Scientist: What is the target?

Colleague: It is a transcriptional regulator from Actinomycetota, probably of the Lrp/AsnC family, and the sequence may be just one domain. The binder is a nanobody.

Scientist: Here are the sequences, with the nanobody numbered sequentially rather than by an antibody scheme.

Target: MQRLIETEVMQIVAVTDPIQLGFARQALIGIRATGDTTKLAQQLAAIPAIDYVVLTAGTFDVIAELVCKDDGDLLDLLNLEIRALPGVLSTETLVYLKLVKQQYNWGVK

Starting nanobody: QVQLQESGGGLVQAGGSLRLSCAASGSSVSDYTMTWYRQAPGKQREWVATMDKDGNLFYASSVEGRFTLSRDNAKNTVYLQMNSLKPEDTAVYYCNLRDKWNSYWGQGTQVTVSS

Structure prediction before any mutation:
């Protein structure tokens, strides 16, 4: 285990439920956008509260997942950080209520 | 507690330059992603430029080539150098420091560019 990490063959990644760690909100943000969505996705990925950014085809052009402390923090992230980015036409917010299942493949652990 | 103070705003003629400063206390600026935003009267707040923790720089297309971010860790201050200013750059400019858990905002500094 330790030798594999030291040689950079393997990384150990902890997977946690943010609500159990004391965060009150986790949400998926569906984003409809104009222009080049690759640049928008890179800008979203630079926001530290955003853990996950995906370019999609369908109703949304970009999907982002975030964590935050409370409703005020969520409002500020949406209004001041996400919707401030050029090309964002609309956001739809899916606030997580309960994590029912979370599973990762064997190669990660 | 981290506190931010913006300064360096003012009135300037089109084509002129200003340097905005964002001075932090209570923590090191190098531990955060730093972003400048601006808001003109009656408009939505607009992203201007970002320096992430790794030092990567990102600029809105409307300011790229004219604005430059920099950081002085000894003074615990982040700068926005604004050159070739246009009347469209008139706004209150806000500094934001953010990590995964926390977001800190200054009170803003007014920039007014006359034609």
């Amino acid at each position: 285990m330790q030798r594999l990490i030291e040689t950079e063959v393997m990384q150990i990644v902890a997977v946690t439920d943010p609500i159990q760690l004391g965060f009150a909100r986790q949400a998926l943000i569906g984003i409809r956008a104009t222009g080049d969505t690759t640049k928008l996705a890179q800008q979203l990925a630079a926001i530290p509260a955003i853990d996950y950014v995906v370019l999609t085809a369908g109703t949304f052009d970009v999907i982002a997942e975030l964590v935050c402390k409370d409703d005020g923090d969520l409002l500020d992230l949406l209004n001041l950080e996400i919707r401030a980015l050029p090309g964002v036409l609309s956001t739809e917010t899916l606030v997580y209520l309960k994590l029912v299942k979370q599973q990762y493949n064997w190669g990660v652990k | 507690q981290v506190q931010l103070q913006e300064s360096g705003g003012g009135l300037v003629q089109a084509g002129g330059s200003l340097r905005l400063s964002c001075a932090a206390s209570g923590s090191s600026v190098s531990d955060y992603t730093m972003t400048w935003y601006r808001q003109a009267p009656g408009k939505q707040r607009e992203w201007v430029a970002t320096m992430d923790k790794d030092g990567n720089l990102f600029y809105a297309s409307s300011v790229e080539g004219r604005f430059t971010l920099s950081r002085d860790n000894a003074k615990n201050t982040v700068y926005l150098q604004m050159n070739s200013l246009k009347p469209e750059d008139t706004a209150v400019y806000y500094c934001n420091l953010r990590d995964k858990w926390n977001s800190y905002w200054g009170q803003g500094t007014q920039v007014t560019v006359s034609s």

Where is the site?

Colleague: It spans helices, loops and strand residues. The nanobody's framework covers the target's Leu80 to Pro86, while CDR3 reaches Pro48, Asp51, Asp73 and Glu81. Every structure and change in binding described here is computed, not measured.

Scientist: What does p.Asp99Leu do in CDR3?

Colleague: The modelled interface deteriorates. The binder's Asp99 only grazes the target's Pro48, yet with hydrophobic leucine there is no reliable placement of the nanobody. So light a contact doesn't explain the loss.

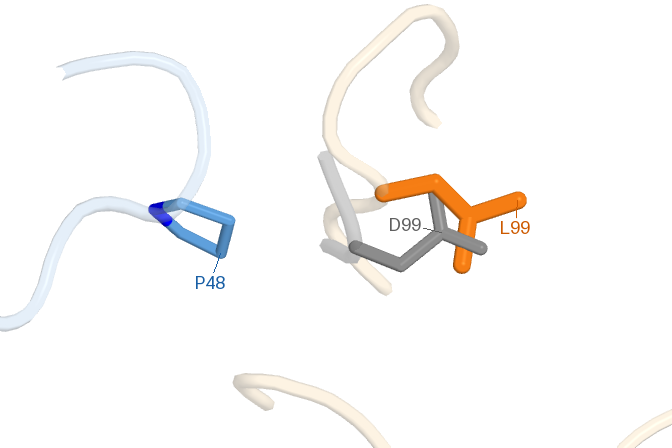
p.Asp99Leu near the target's Pro48, with the old side chain gray, the new one orange and target residues blue. Only one of the repeated predictions is pictured each time, with dashes for its possible hydrogen bonds; some don't hold up in repeat predictions, and the text doesn't count them.

Scientist: And p.Trp101Val, further along that loop?

Colleague: It comes out about level with the starting design, which stays the current lead. Valine rests against the target's Phe23 as tryptophan does, and the binder's Lys100 now joins it. A large aromatic ring seems unnecessary for that contact.

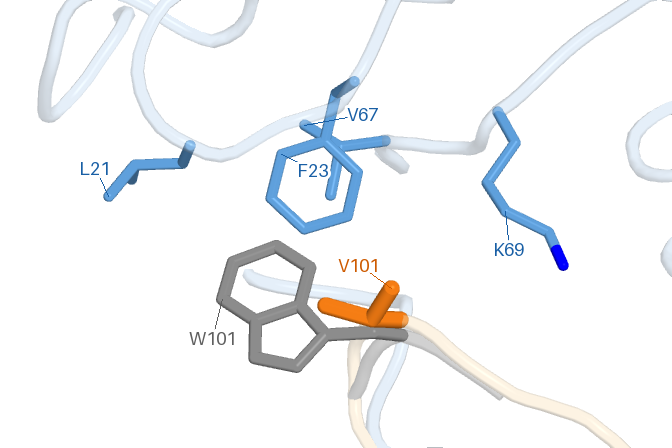
p.Trp101Val with the target's Leu21, Phe23, Val67 and Lys69.

Scientist: What about its neighbor, with p.Lys100Asn?

Colleague: That variant scores below the current lead. Lys100 forms a salt bridge with Asp51, on a target strand, whereas with asparagine the pose becomes uncertain. A shorter, neutral side chain cannot supply that charge pairing, which probably accounts for the drop.

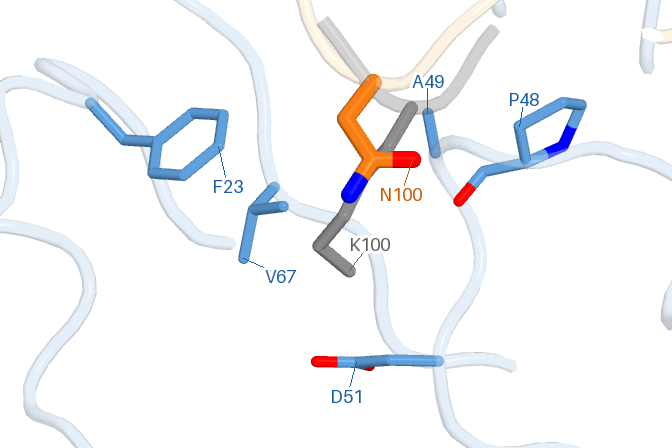
p.Lys100Asn with the target's Phe23, Pro48, Ala49, Asp51 and Val67.

Scientist: Suppose CDR3 takes both p.Arg98Tyr and p.Asn102Asp?

Colleague: The pair comes out far behind in the prediction. Arg98 lies against the target's Pro48, Leu77 and Glu81 and forms salt bridges with Asp73 and Glu81, while Asn102 just brushes the target's Lys69. The variant has no trustworthy pose. Losing a positive charge beside acidic residues is a plausible cause, but the replacements aren't separated here.

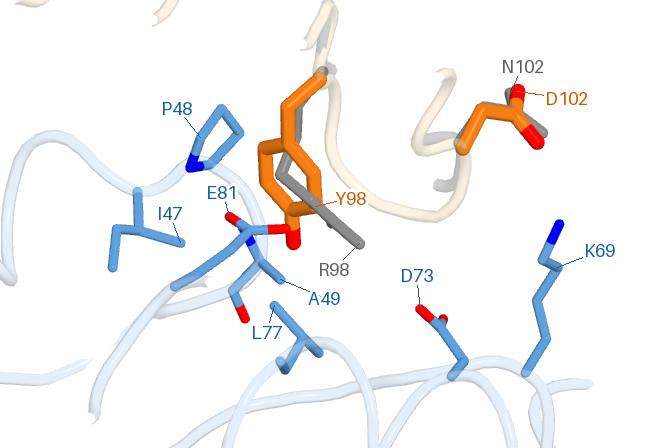
p.Arg98Tyr and p.Asn102Asp, laid onto the earlier design's pose, with target residues including Lys69, Asp73 and Glu81.

Scientist: How does p.Arg98Thr fare alone?

Colleague: It is predicted to weaken binding. Threonine has neither arginine's reach nor its charge, and the nanobody no longer settles convincingly on the target. This isolates position 98 and suggests that its contacts help anchor CDR3.

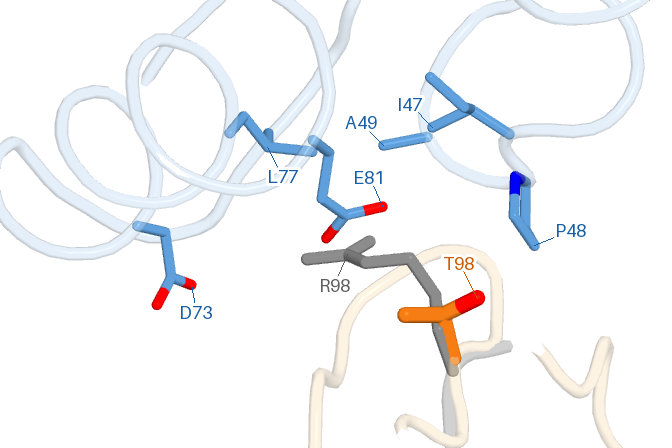
p.Arg98Thr with target residues including Pro48, Asp73, Leu77 and Glu81.

Scientist: And p.Arg98Asn?

Colleague: This scores below the current lead too, again with the placement unresolved. Asparagine can donate hydrogen bonds, but polarity alone apparently cannot replace a long chain that lies along the target and ends in a positive charge. The current lead keeps Arg98.

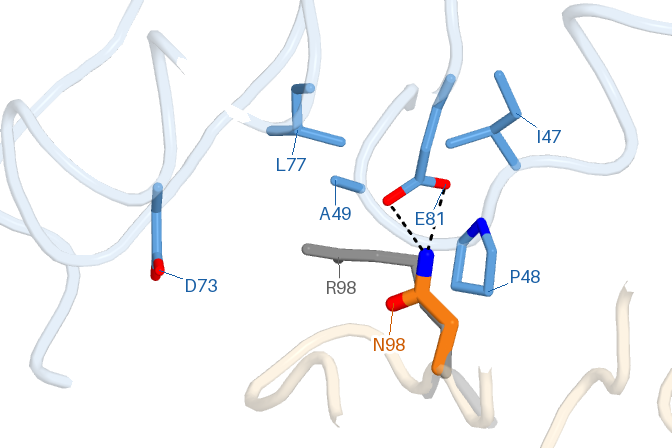
p.Arg98Asn with target residues including Pro48, Asp73, Leu77 and Glu81.

Scientist: Over in CDR2, what happens with p.Asn56Lys?

Colleague: The modelled interface improves, and this variant becomes the current lead. Neither asparagine nor lysine makes lasting contact with the target, so the contacts leave the gain unexplained.

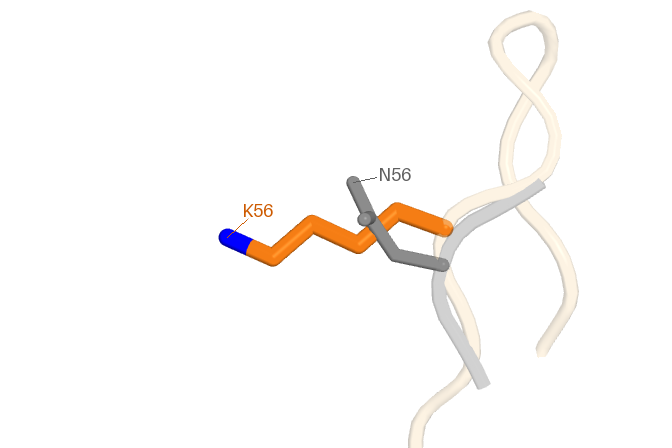
p.Asn56Lys, with no target residue close enough to be drawn.

Scientist: What about adding p.Met34Ser in CDR1 together with p.Asn102Asp?

Colleague: The variant comes out ahead in the prediction, and both replacements are carried forward. Position 34 has no persistent target contact before or after. At 102, asparagine's glancing touch on the target's Lys69 becomes a salt bridge from aspartate. That is an attractive explanation, though the serine may also contribute.

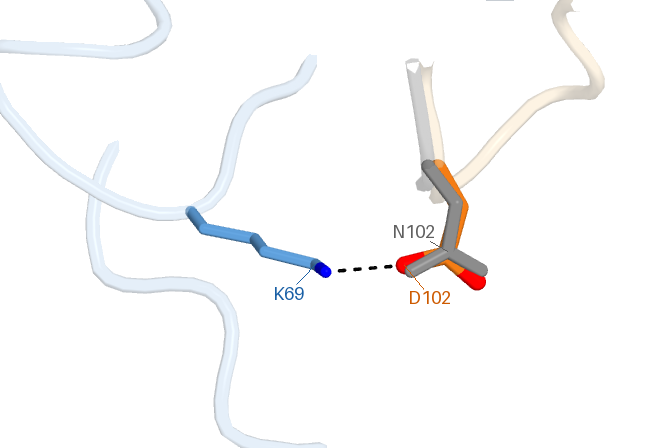
p.Asn102Asp with the target's Lys69.

Scientist: How do p.Arg98His and p.Lys100Leu do on that background?

Colleague: They score far below the current lead. Arg98 pairs with the target's Asp73 and Glu81, and Lys100 pairs with Asp51 while leaning on Val67. Histidine is mostly neutral and leucine is uncharged, and no dependable pose emerges. The result fits the earlier losses at both positions, without showing how the cost divides.

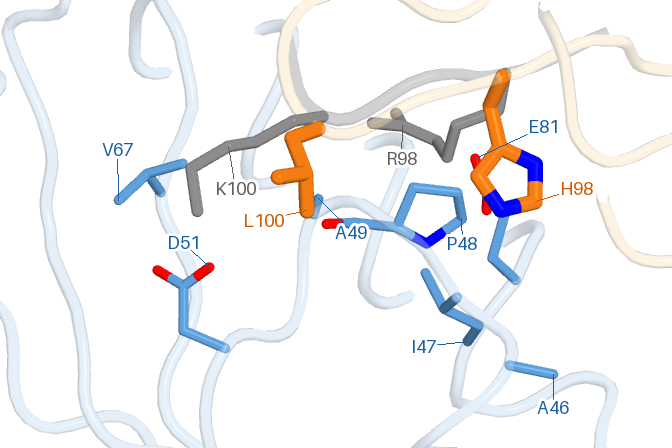
p.Arg98His and p.Lys100Leu, laid onto the earlier design's pose, with target residues including Pro48, Asp51, Val67 and Glu81.

Scientist: And p.Trp101Gln?

Colleague: The prediction is essentially unchanged, so tryptophan stays. In the current lead it contacts the target's Phe23 and Val67. Glutamine keeps only Phe23, which the binder's Lys100 also picks up. With valine tolerated as well, this position seems undemanding, perhaps because its neighbor can compensate.

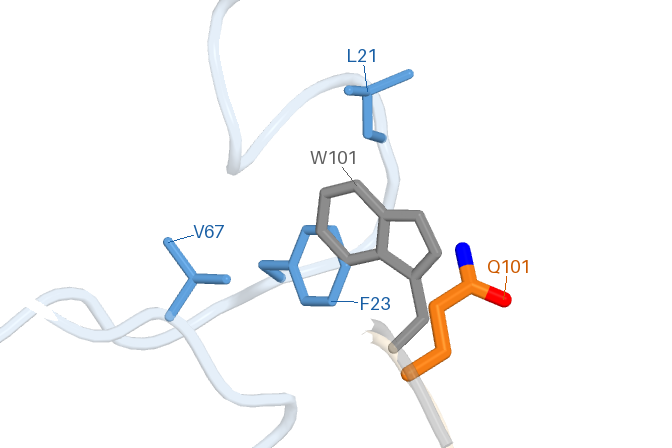
p.Trp101Gln with the target's Leu21, Phe23 and Val67.

Scientist: What does p.Asp102Gly do?

Colleague: It comes out behind in the prediction. The salt bridge to the target's Lys69 disappears, and glycine merely skims Asp73. The binder's Lys100 gains contact with Phe23, but its Trp101 loses Val67 and its Gln44 loses a hydrogen bond to the backbone of Arg83. This supports a role for the aspartate, although glycine may also loosen the loop.

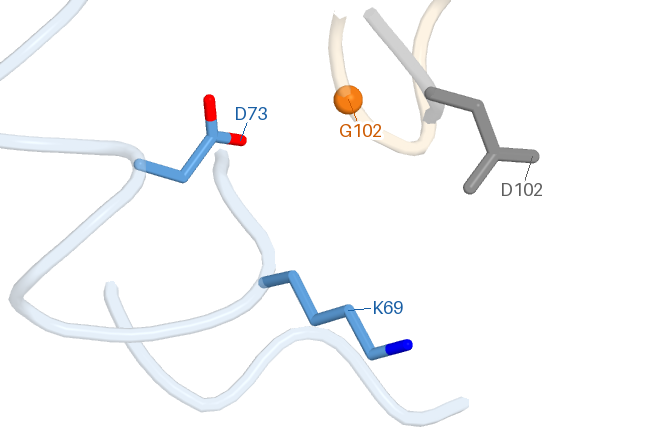
p.Asp102Gly with the target's Lys69 and Asp73.

Scientist: What about p.Tyr59Gly in CDR2 with p.Asp99Ser?

Colleague: The variant scores about the same as the current lead and isn't adopted. Tyr59's faint contact with the target's Lys39 goes, while serine grazes Pro48 and Ala49 just as aspartate does. Unless the effects cancel, position 99 doesn't need its charge, and leucine's trouble there may be its bulk or hydrophobicity.

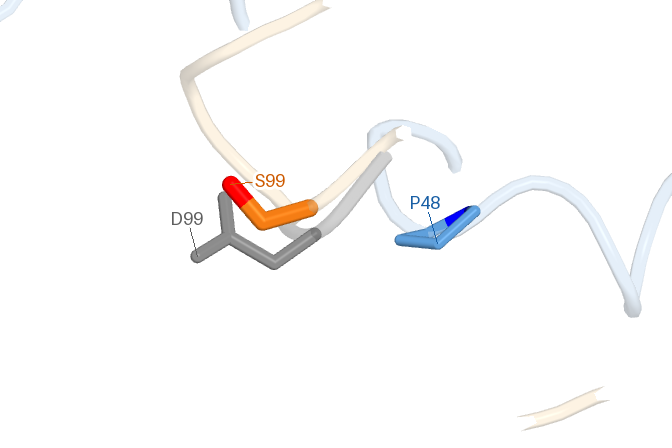
p.Asp99Ser with the target's Pro48.

Scientist: And p.Thr33Trp in CDR1 with p.Tyr59Gln?

Colleague: The modelled interface deteriorates sharply. Thr33 sits against the target's Pro48, and tryptophan extends that contact to Ala46. At 59, a light touch shifts from the target's Lys39 to Gln43. The bulky ring may crowd a spot suited to threonine, but neither replacement is isolated. Extra contact does not guarantee a better fit.

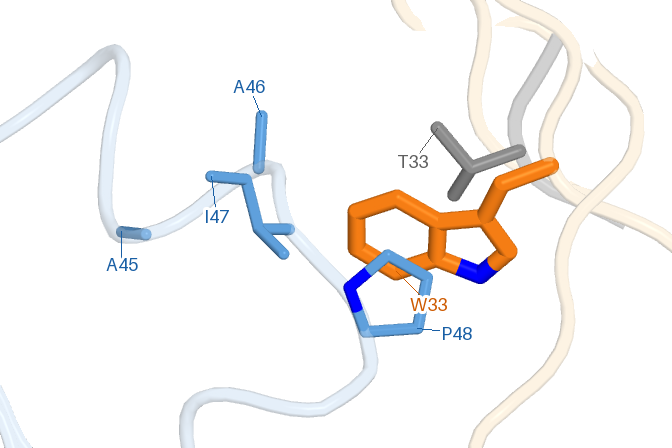
p.Thr33Trp with the target's Ala45, Ala46, Ile47 and Pro48.

Scientist: What happens with p.Asn96Pro, at the base of CDR3?

Colleague: It is predicted to weaken binding greatly. Asn96 hardly reaches the target's Glu81 and proline has no stable contact, but the framework shifts its grip. The binder's Tyr37 loses contact with Ala84, its Trp47 loses the backbone hydrogen bond to that residue, and its Gln44 loses the bond to Arg83. The binder's Phe58 newly presses on Gln42 and Gln43, without making up for this. Proline lacks a backbone NH and restricts the chain, so it may distort the strand entering CDR3.

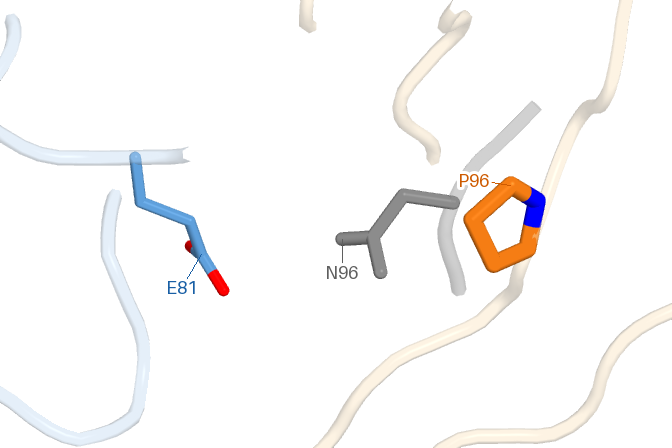
p.Asn96Pro with the target's Glu81.

Scientist: And p.Phe58Leu in CDR2?

Colleague: This scores above the current lead and takes its place. Phenylalanine only brushes the target's Ala46, while leucine lightly touches Gln42, Gln43 and Ala46. A smaller, more flexible side chain may sit more easily along that helix, though such faint contacts make the explanation tentative.

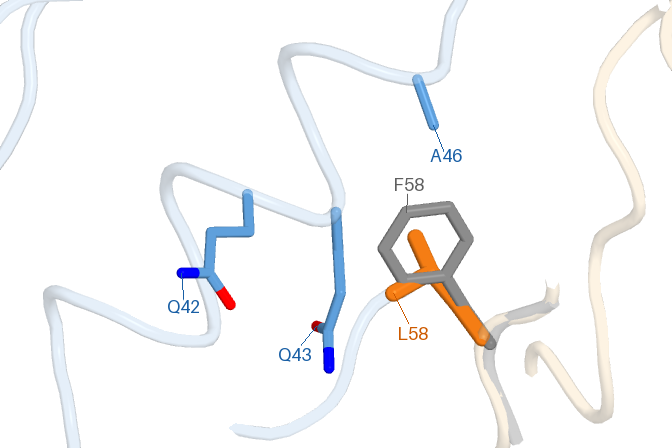
p.Phe58Leu with the target's Gln42, Gln43 and Ala46.

Scientist: What about p.Lys100Leu with p.Ser103Arg?

Colleague: The combination falls far behind in the prediction. Leucine gives up the target's Asp51 and Val67 for Phe23. At 103, serine's slight contact with Glu81 gives way to arginine's salt bridges with Asp73 and Asp76. The binder's Trp101 gains a backbone hydrogen bond with Lys69 but loses Cys68, and its Gln44 again loses Arg83. The new charge pairs apparently don't offset what is lost, though either replacement could contribute to the decline.

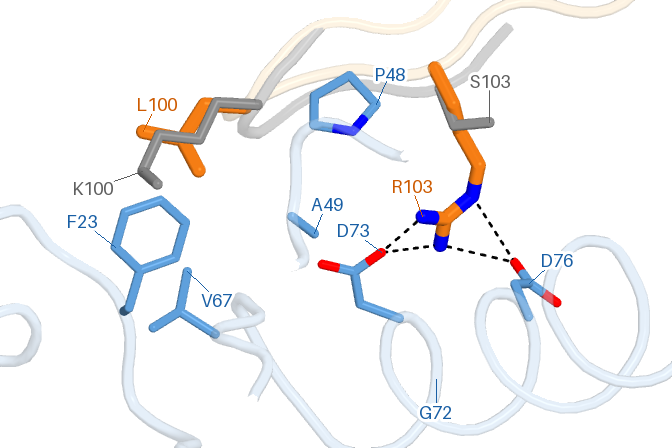
p.Lys100Leu and p.Ser103Arg with target residues including Phe23, Val67, Asp73 and Asp76.

Scientist: Which design is best overall?

Colleague: The one carrying p.Met34Ser, p.Asn56Lys, p.Phe58Leu and p.Asn102Asp. It scores far above the start, and its modelled interface is confident.

Final nanobody: QVQLQESGGGLVQAGGSLRLSCAASGSSVSDYTSTWYRQAPGKQREWVATMDKDGKLLYASSVEGRFTLSRDNAKNTVYLQMNSLKPEDTAVYYCNLRDKWDSYWGQGTQVTVSS

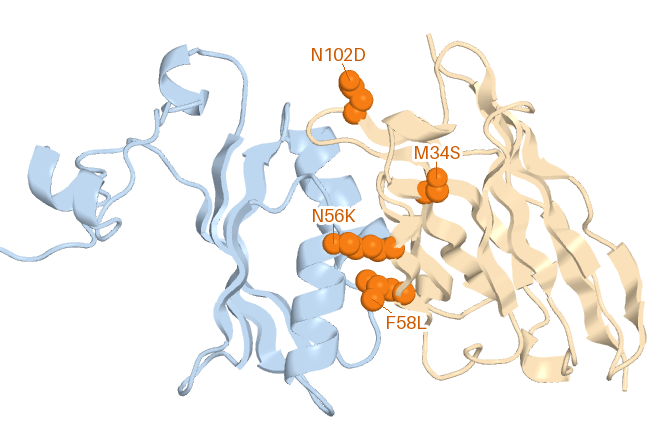
The whole final complex, with the target pale blue, the binder pale orange and side chains that differ from the start as orange spheres.

Scientist: So what does this target want from a binder?

Colleague: The predictions favor a CDR3 with well-placed charges. Arg98 supplies a long positive side chain that lies on the target's Pro48 and Leu77 and pairs with Glu81, though its Asp73 bridge is absent from the final model. Lys100 pairs with the target's Asp51, and Asp102 with its Lys69. Position 101 is more permissive.

The framework supplies the other half, though its contact residues are never varied. The binder's Tyr37, Arg45, Trp47 and Trp105 lay large side chains over the target's Leu80 to Pro86, and Gln44 and Trp47 hydrogen-bond to that stretch's backbone. Leucine is favored over phenylalanine at binder position 58, and lysine over asparagine at 56, for unclear reasons.

The predictions disfavor neutral side chains at binder positions 98 and 100, proline at 96, leucine at 99 and glycine at 102. Tryptophan at 33 and arginine at 103 also warrant caution, although each appears only alongside another replacement.